Binding a charged surface on a GIY-YIG domain

A protein surface crowded with arginine and lysine poses an awkward chemical problem. It offers a binder many opportunities for salt bridges, but water competes for every charged group, and each pairing must be well placed to repay the cost of shedding that water. The target here, a GIY-YIG catalytic domain-containing protein from Microbacteriaceae, presented such a surface to a 70-residue minibinder. All structures and binding effects described here are computed predictions, not measurements.

Target sequence: MNLLKESSFRPAGDIDADVPNEFGVYAIRLRVGSSLPEPFESHLASRRSRLVYLGKATSLSKRMLGNELRGRGHGTFFRSIGAVLGYRPAAGSLVGKANQYNFSFVAKDRARIVAWINAHLEVSWAIVPQTDVRAVEKALILEHLPLLNREGNPLALAELDTLRIECRTIAGGLSTSAL

Starting binder sequence: MDLKEYGLDKPENREEYLDDGLKDGIPPEEFEAILNMLHDEGLIDDQLYAEDQAELAEAKARAEAEANAQ

Backbone model:
């Protein structure tokens, strides 16, 4: 599998026509010369690679491209990178909804996040059969310890958890706002 | 618990939820209730159910370890 070869990574803005509707895994890294807000930049600089995220997809074109890189629907990476960049959802935007975890950013901010992704991130993907995709993702995360992955990652960042909790609190209308 | 309130009567929403739910921090108990309901309704097959149950067990173990570390 050539997922992490240098030649496999492409600018995130240049891939749309080539992303297949297949099961697979994908890797996202920060472009050379780009930076993240602190403390995420310092964490990334201490790592052996510039890998930001590893994921799996039931459809690379729908999940990786659409949800995570273009901000369509919901995507864990999209929410995480938006929060890292300083974006927050509209206050109360999840009030009355059953799922209190899938906050989203307002349309203007989503467009800004997509523009940042296209300018600063590179992406690689590999087609992986459905039966293997979970095991392949899990093994890659454990081996490569990407910056923003939580599950199965011994180096998962508490600072990311704090940002995601802050976003959920804002979106949920802050049940603790009476403090 | 109502699948429709989560929008999970639509296949595309099921894919997003199952891929991201535990990664997003949904409590394992809430995720488990939804997962069981999807399986009981025939909306996911036995193989996918078994795979997500394994992920759920790992999430429960992590949550317990974090609670014990406090």

In the starting model, the binder's first helix laid Glu16, Asp19, Asp20 and Asp24 against target residues including Lys56, Arg63, Asn67, Thr76 and Arg79, while its Lys23 paired with the target's Glu137. Acidic residues on the binder's third helix met Arg134 and Lys138 on a target helix. From the binder's loops, Tyr6 rested on the target's Ala98 and Asn99, and Ile26 and Pro27 on its Tyr101. Each variant was compared with the reference, meaning the best design so far, initially this one.

The first variant combined E16L and Y17T in the first helix. Glu16 had lain against the target's Arg63 and Asn67, hydrogen bonding to the latter, while Tyr17 only grazed Asn99. The pair was predicted to be very harmful. Leu16 still touched Arg63 but could not make the hydrogen bond, Thr17 found no consistent partner, and the binder's Asp20 lost its bond to the backbone of the target's Thr76. Weakened polar anchoring is a plausible cause, although the two edits could not be separated.

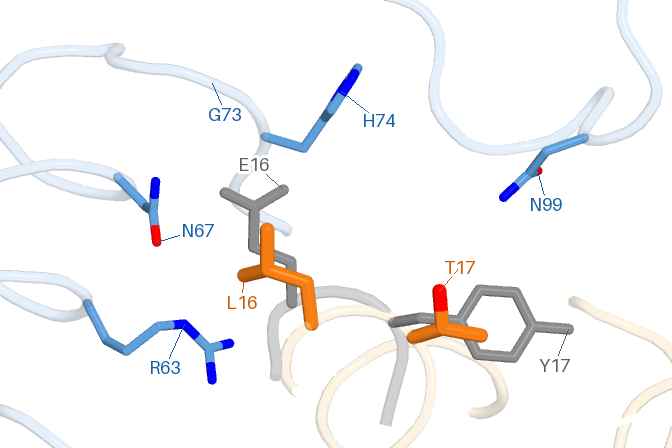
E16L and Y17T near target Arg63, Asn67 and Asn99, with old side chains in gray, new ones in orange and target residues in blue. Throughout, dashed lines are the polar contacts of just the one model drawn; only those that persist from model to model count as bonds in the text.

Next came E5Y, at a binder loop position where glutamate had only brushed the target's Ala98. This variant was inferior by the score. The tyrosine did settle against Ala98, but far away the binder's Glu51 stopped packing against Arg134, and other contacts shifted. A small gain at the edge may not have repaid those adjustments.

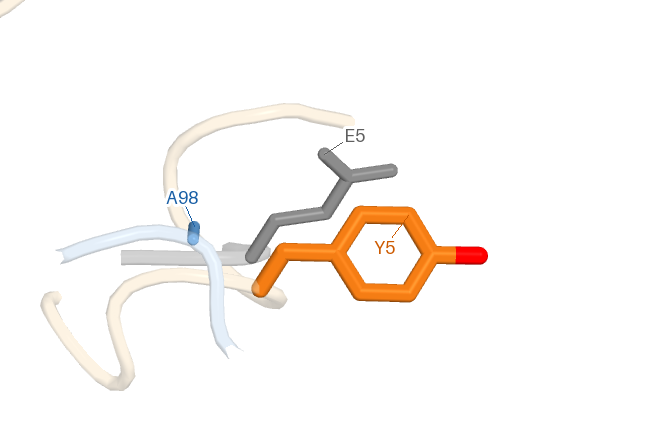
E5Y beside target Ala98.

D19E lengthened an acidic side chain in the first helix by one methylene. Asp19 had formed salt bridges with the target's Lys56 and Arg63 and packed against the arginine. The edit was expected to enhance affinity, and it was carried forward in a new reference. Glu19 lay against both basic side chains and kept the bridge to Lys56, though it gave up the one to Arg63 and approached the like-charged Glu137. Elsewhere, the binder's Asp20 gained a salt bridge to Arg79, and its Glu55 one to Arg134. The extra reach probably let the helix sit more comfortably while retaining its negative charge.

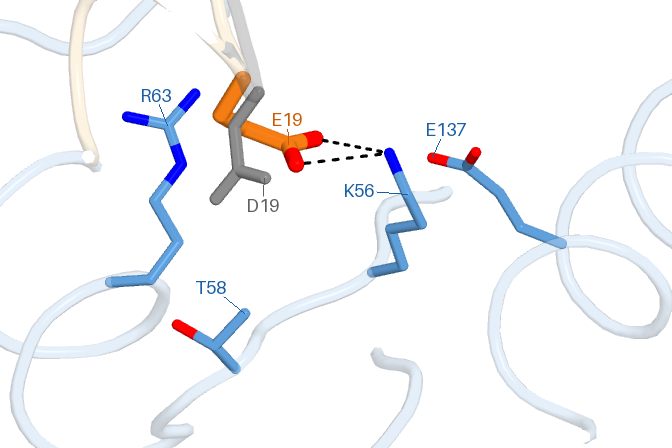
D19E among target Lys56, Thr58, Arg63 and Glu137.

E16A trimmed a binder side chain that, in this reference, hydrogen bonded to the target's Asn67 and rested against His74. It underperformed in silico. Alanine made only glancing contact with Arg63 and His74, and the binder's Glu19 swung from Lys56 toward Arg63 and the Thr58 backbone. As with leucine, position 16 could no longer bond to Asn67, which suggests that its polar tip mattered.

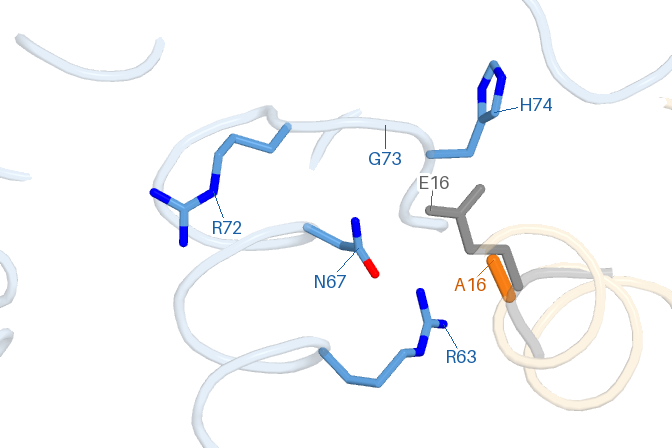
E16A near target Arg63, Asn67 and His74.

K23H changed the lysine that paired with the target's Glu137, leaned on Thr76 and sat near the like-charged Lys56. The edit was expected to reduce affinity sharply. His23 touched Glu151 instead, and the salt bridge was gone, as were binder Tyr6's contacts with Ala98 and Asn99 and the bond from Glu16 to Asn67. Shorter and mostly neutral, histidine was probably a poor substitute for a flexible cation reaching an acidic spot.

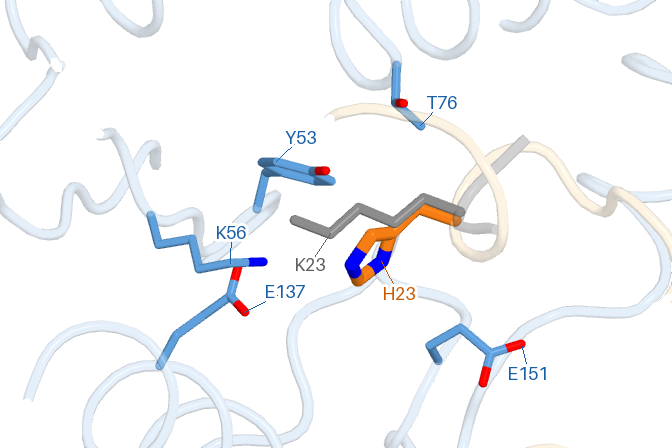
K23H among target Lys56, Thr76, Glu137 and Glu151.

E19Q and D24E were then tried together. The binder's Glu19 had bridged to Lys56, and its Asp24 had bonded to the target's Thr76 and paired with Arg79. The variant was far inferior by the score. It yielded no reliable binding geometry, so new contacts could not be read. Neutralizing position 19 or overextending position 24 could each have been responsible.

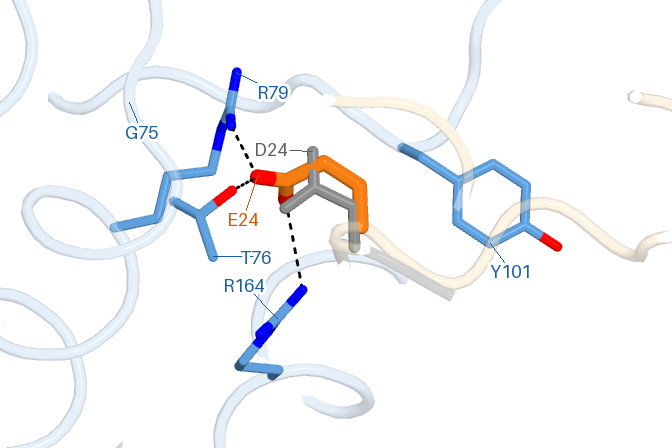
D24E near target Thr76, Arg79 and Arg164.

E15H replaced a first-helix glutamate that only skimmed the target's Thr58. The change was predicted to be strongly harmful. His15 held no lasting contact, and on the third helix the binder's Glu51 and Asp52 both lost their salt bridges to Arg134. The local contacts do not explain so large an effect, though removing negative charge near a basic surface may have contributed.

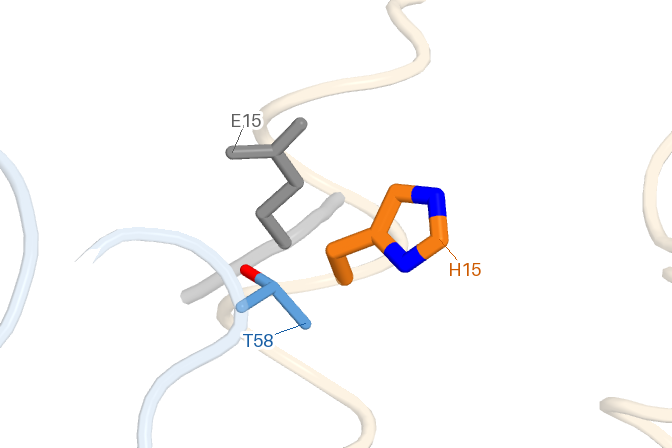
E15H beside target Thr58.

E30K and E51K reversed two binder charges. Glu30, on the second helix, had been at the fringe of the target's Ala98 and Tyr101, whereas Glu51 had packed and paired with Arg134. This variant underperformed badly in silico, and the complex could not be modelled with confidence. Repulsion between the new Lys51 and Arg134 is a natural suspect, but Lys30 may have shared the blame.

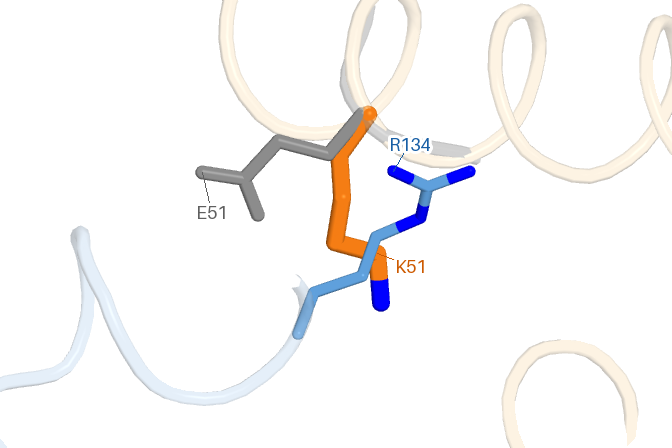
E51K beside target Arg134.

E5Y returned, now on the reference containing Glu19, where Glu5 again made only slight contact with the target's Ala98. This time it was far inferior by the score. Tyr5 merely grazed Gly96, while the binder's Glu16 and Asp20 lost hydrogen bonds to Asn67 and the Thr76 backbone. In both backgrounds, the ring seemed to offer too little to offset disturbances elsewhere.

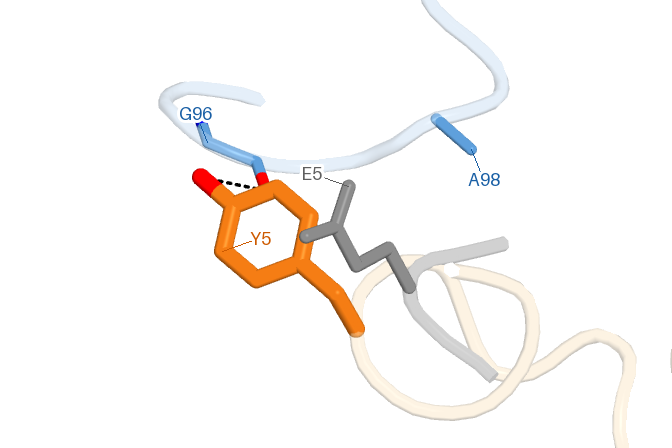
E5Y near target Gly96 and Ala98.

E16G was paired with P27L. The binder's Glu16 had engaged Asn67 and His74, and its Pro27 had rested on the target's Tyr101. A large reduction in affinity was predicted, with no dependable placement of the binder. Glycine removes the polar side chain and tends to destabilize a helix, while replacing proline loosens a loop, so either edit might have done the damage.

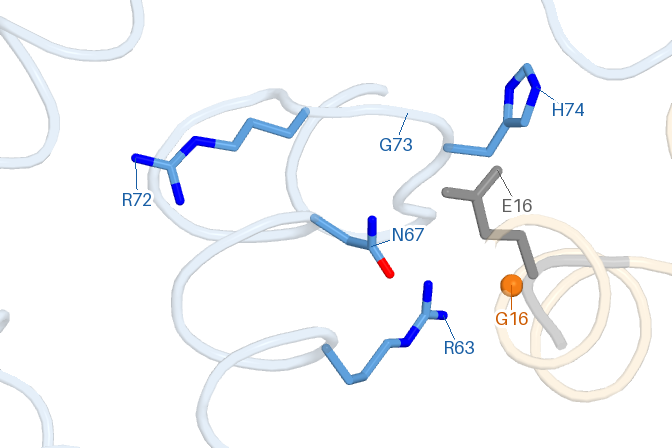
E16G near target Arg63, Asn67 and His74.

E19K put a positive charge where the binder's glutamate had lain against Lys56 and Arg63, near Glu137. It was predicted to be severely harmful, and no convincing docked arrangement emerged. Lysine might have paired with the target's Glu137, but repulsion from the two basic neighbors probably dominated. Length alone was evidently not what suited this position.

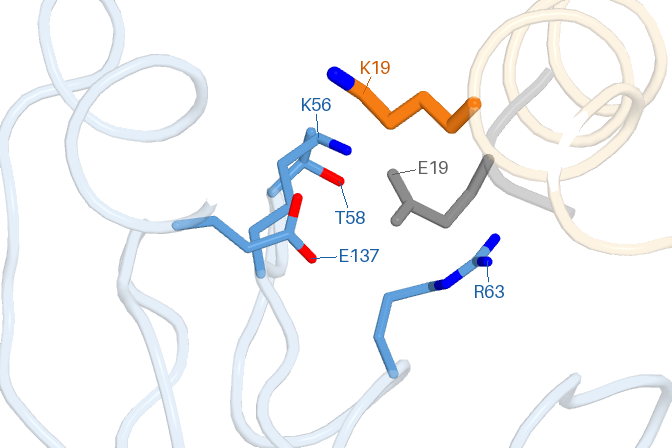
E19K among target Lys56, Arg63 and Glu137.

Another variant introduced two arginines, K23R and E55R. The binder's Lys23 had paired with Glu137, and its Glu55 with both Arg134 and Lys138. The result was much inferior by the score, and the binding mode became uncertain. Arg55 would have faced two positive charges, a likely liability. The bulkier cation at position 23 was not tested alone.

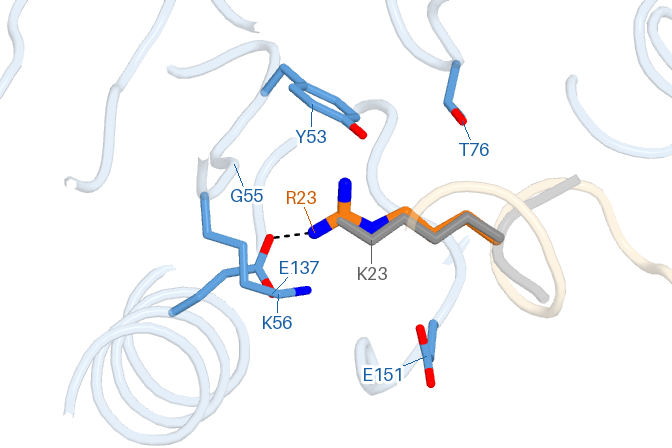
K23R near target Lys56, Thr76, Glu137 and Glu151.

E30V altered the second-helix glutamate that only lightly touched the target's Ala98 and Tyr101. It underperformed by a wide margin in silico. Val30 made no persistent contact, the binder's Tyr6 left Ala98 and Asn99, and its Glu16 let go of Asn67. Valine's poor helix propensity or the lost charge could have mattered, but the direct contacts left the cause unclear.

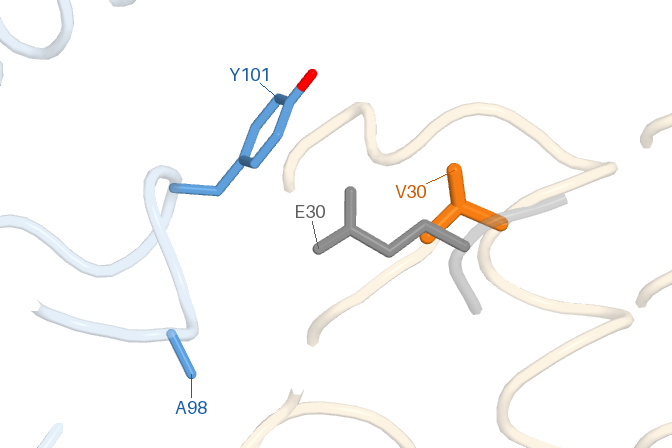
E30V near target Ala98 and Tyr101.

D20T and K23Q neutralized two residues a helical turn apart. The binder's Asp20 had bridged to Arg63 and Arg79 and bonded to both the side chain and backbone of Thr76, while Lys23 had paired with Glu137. The combination was expected to reduce affinity greatly and gave no trustworthy pose. Both replacements can form hydrogen bonds but neither can form a salt bridge, which probably left this central patch poorly held.

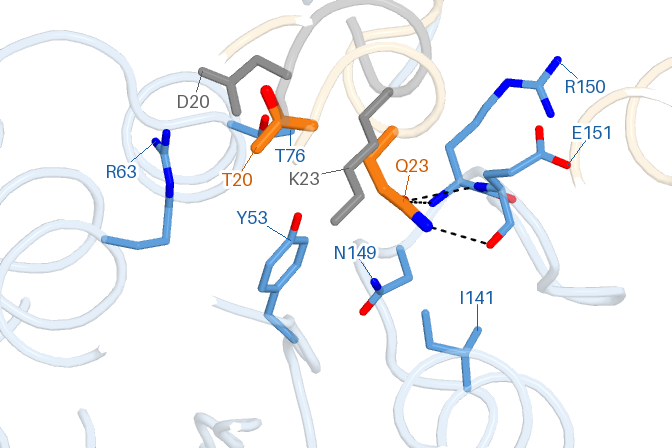
D20T and K23Q near target Arg63, Thr76 and Glu151.

D24N and E55Q exchanged two binder acids for their amides. Asp24 had engaged the target's Thr76 and Arg79, and Glu55 its Arg134 and Lys138. These edits were predicted to be highly harmful, again leaving the binder's position unresolved. Because the shapes hardly changed, lost charge is the likeliest explanation, though the share of each position remained unknown.

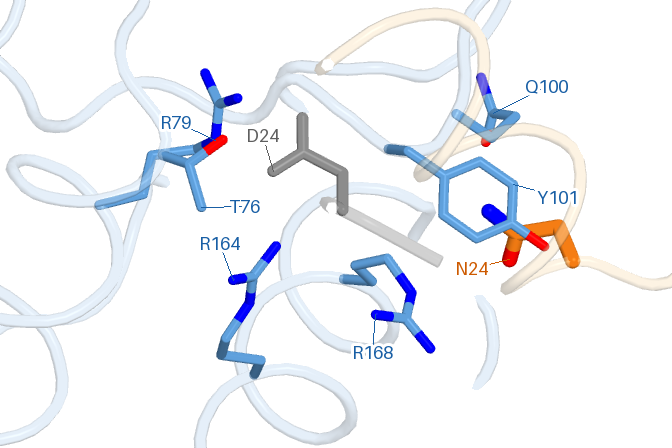
D24N near target Thr76, Arg79 and Arg164, with the variant laid onto the earlier design's pose.

E51M and D52H changed adjacent acids on the third helix. Both had formed salt bridges with the target's Arg134, and Glu51 had also packed against it. This variant greatly outperformed the reference in silico and replaced it. Met51 lay against both Lys56 and Arg134, while His52 had no stable target contact. The binder's Glu55 traded its bridge to Arg134 for one to Lys56, and Glu58 now paired with Arg134 as well as Lys138. Methionine plausibly covered the hydrocarbon stems of the basic side chains while other acids served their charged tips, but neither edit was tested alone.

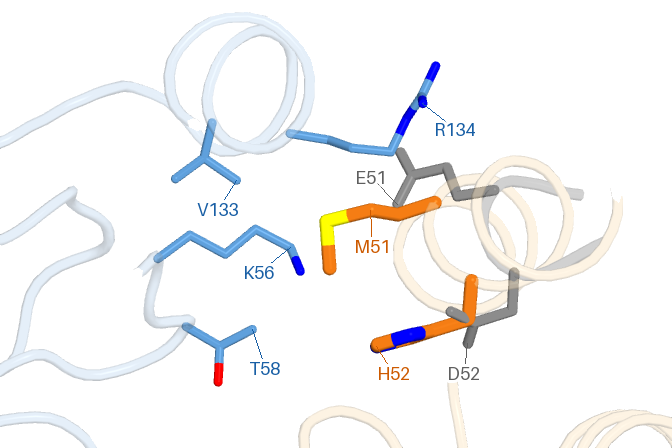
E51M and D52H near target Lys56, Val133 and Arg134.

That variant was the best overall. Carrying D19E, E51M and D52H, it had a confidently modelled interface and was far superior to the starting design by the score.

Final binder sequence: MDLKEYGLDKPENREEYLEDGLKDGIPPEEFEAILNMLHDEGLIDDQLYAMHQAELAEAKARAEAEANAQ

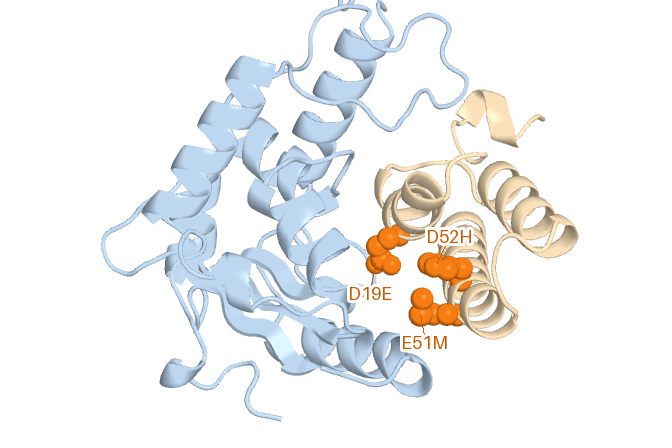
The final complex, with the target in pale blue, the binder in pale orange and side chains that differ from the start as orange spheres.

For this target, the predictions favor a first helix with precisely placed charges: Glu16 toward the target's Asn67 and His74, Glu19 against Lys56 and Arg63, Asp20 and Asp24 around Thr76 and Arg79, and Lys23 reaching Glu137. On the third helix, they favor keeping acids at positions 55 and 58 near the target's Lys56, Arg134 and Lys138, together with the Met51 and His52 pair, in which methionine supplied nonpolar contact. Binder Tyr6, Ile26 and Pro27 provided flanking contacts with the target loop spanning Ala98 to Tyr101. The evidence for positions 20, 24, 27, 51, 52 and 55 came only from paired edits, and positions 6, 26 and 58 were never varied. The predictions argue against adding positive charge opposite the basic patches, neutralizing the central salt bridges, or assuming that lightly contacting glutamates such as the binder's Glu5, Glu15 and Glu30 are free to change.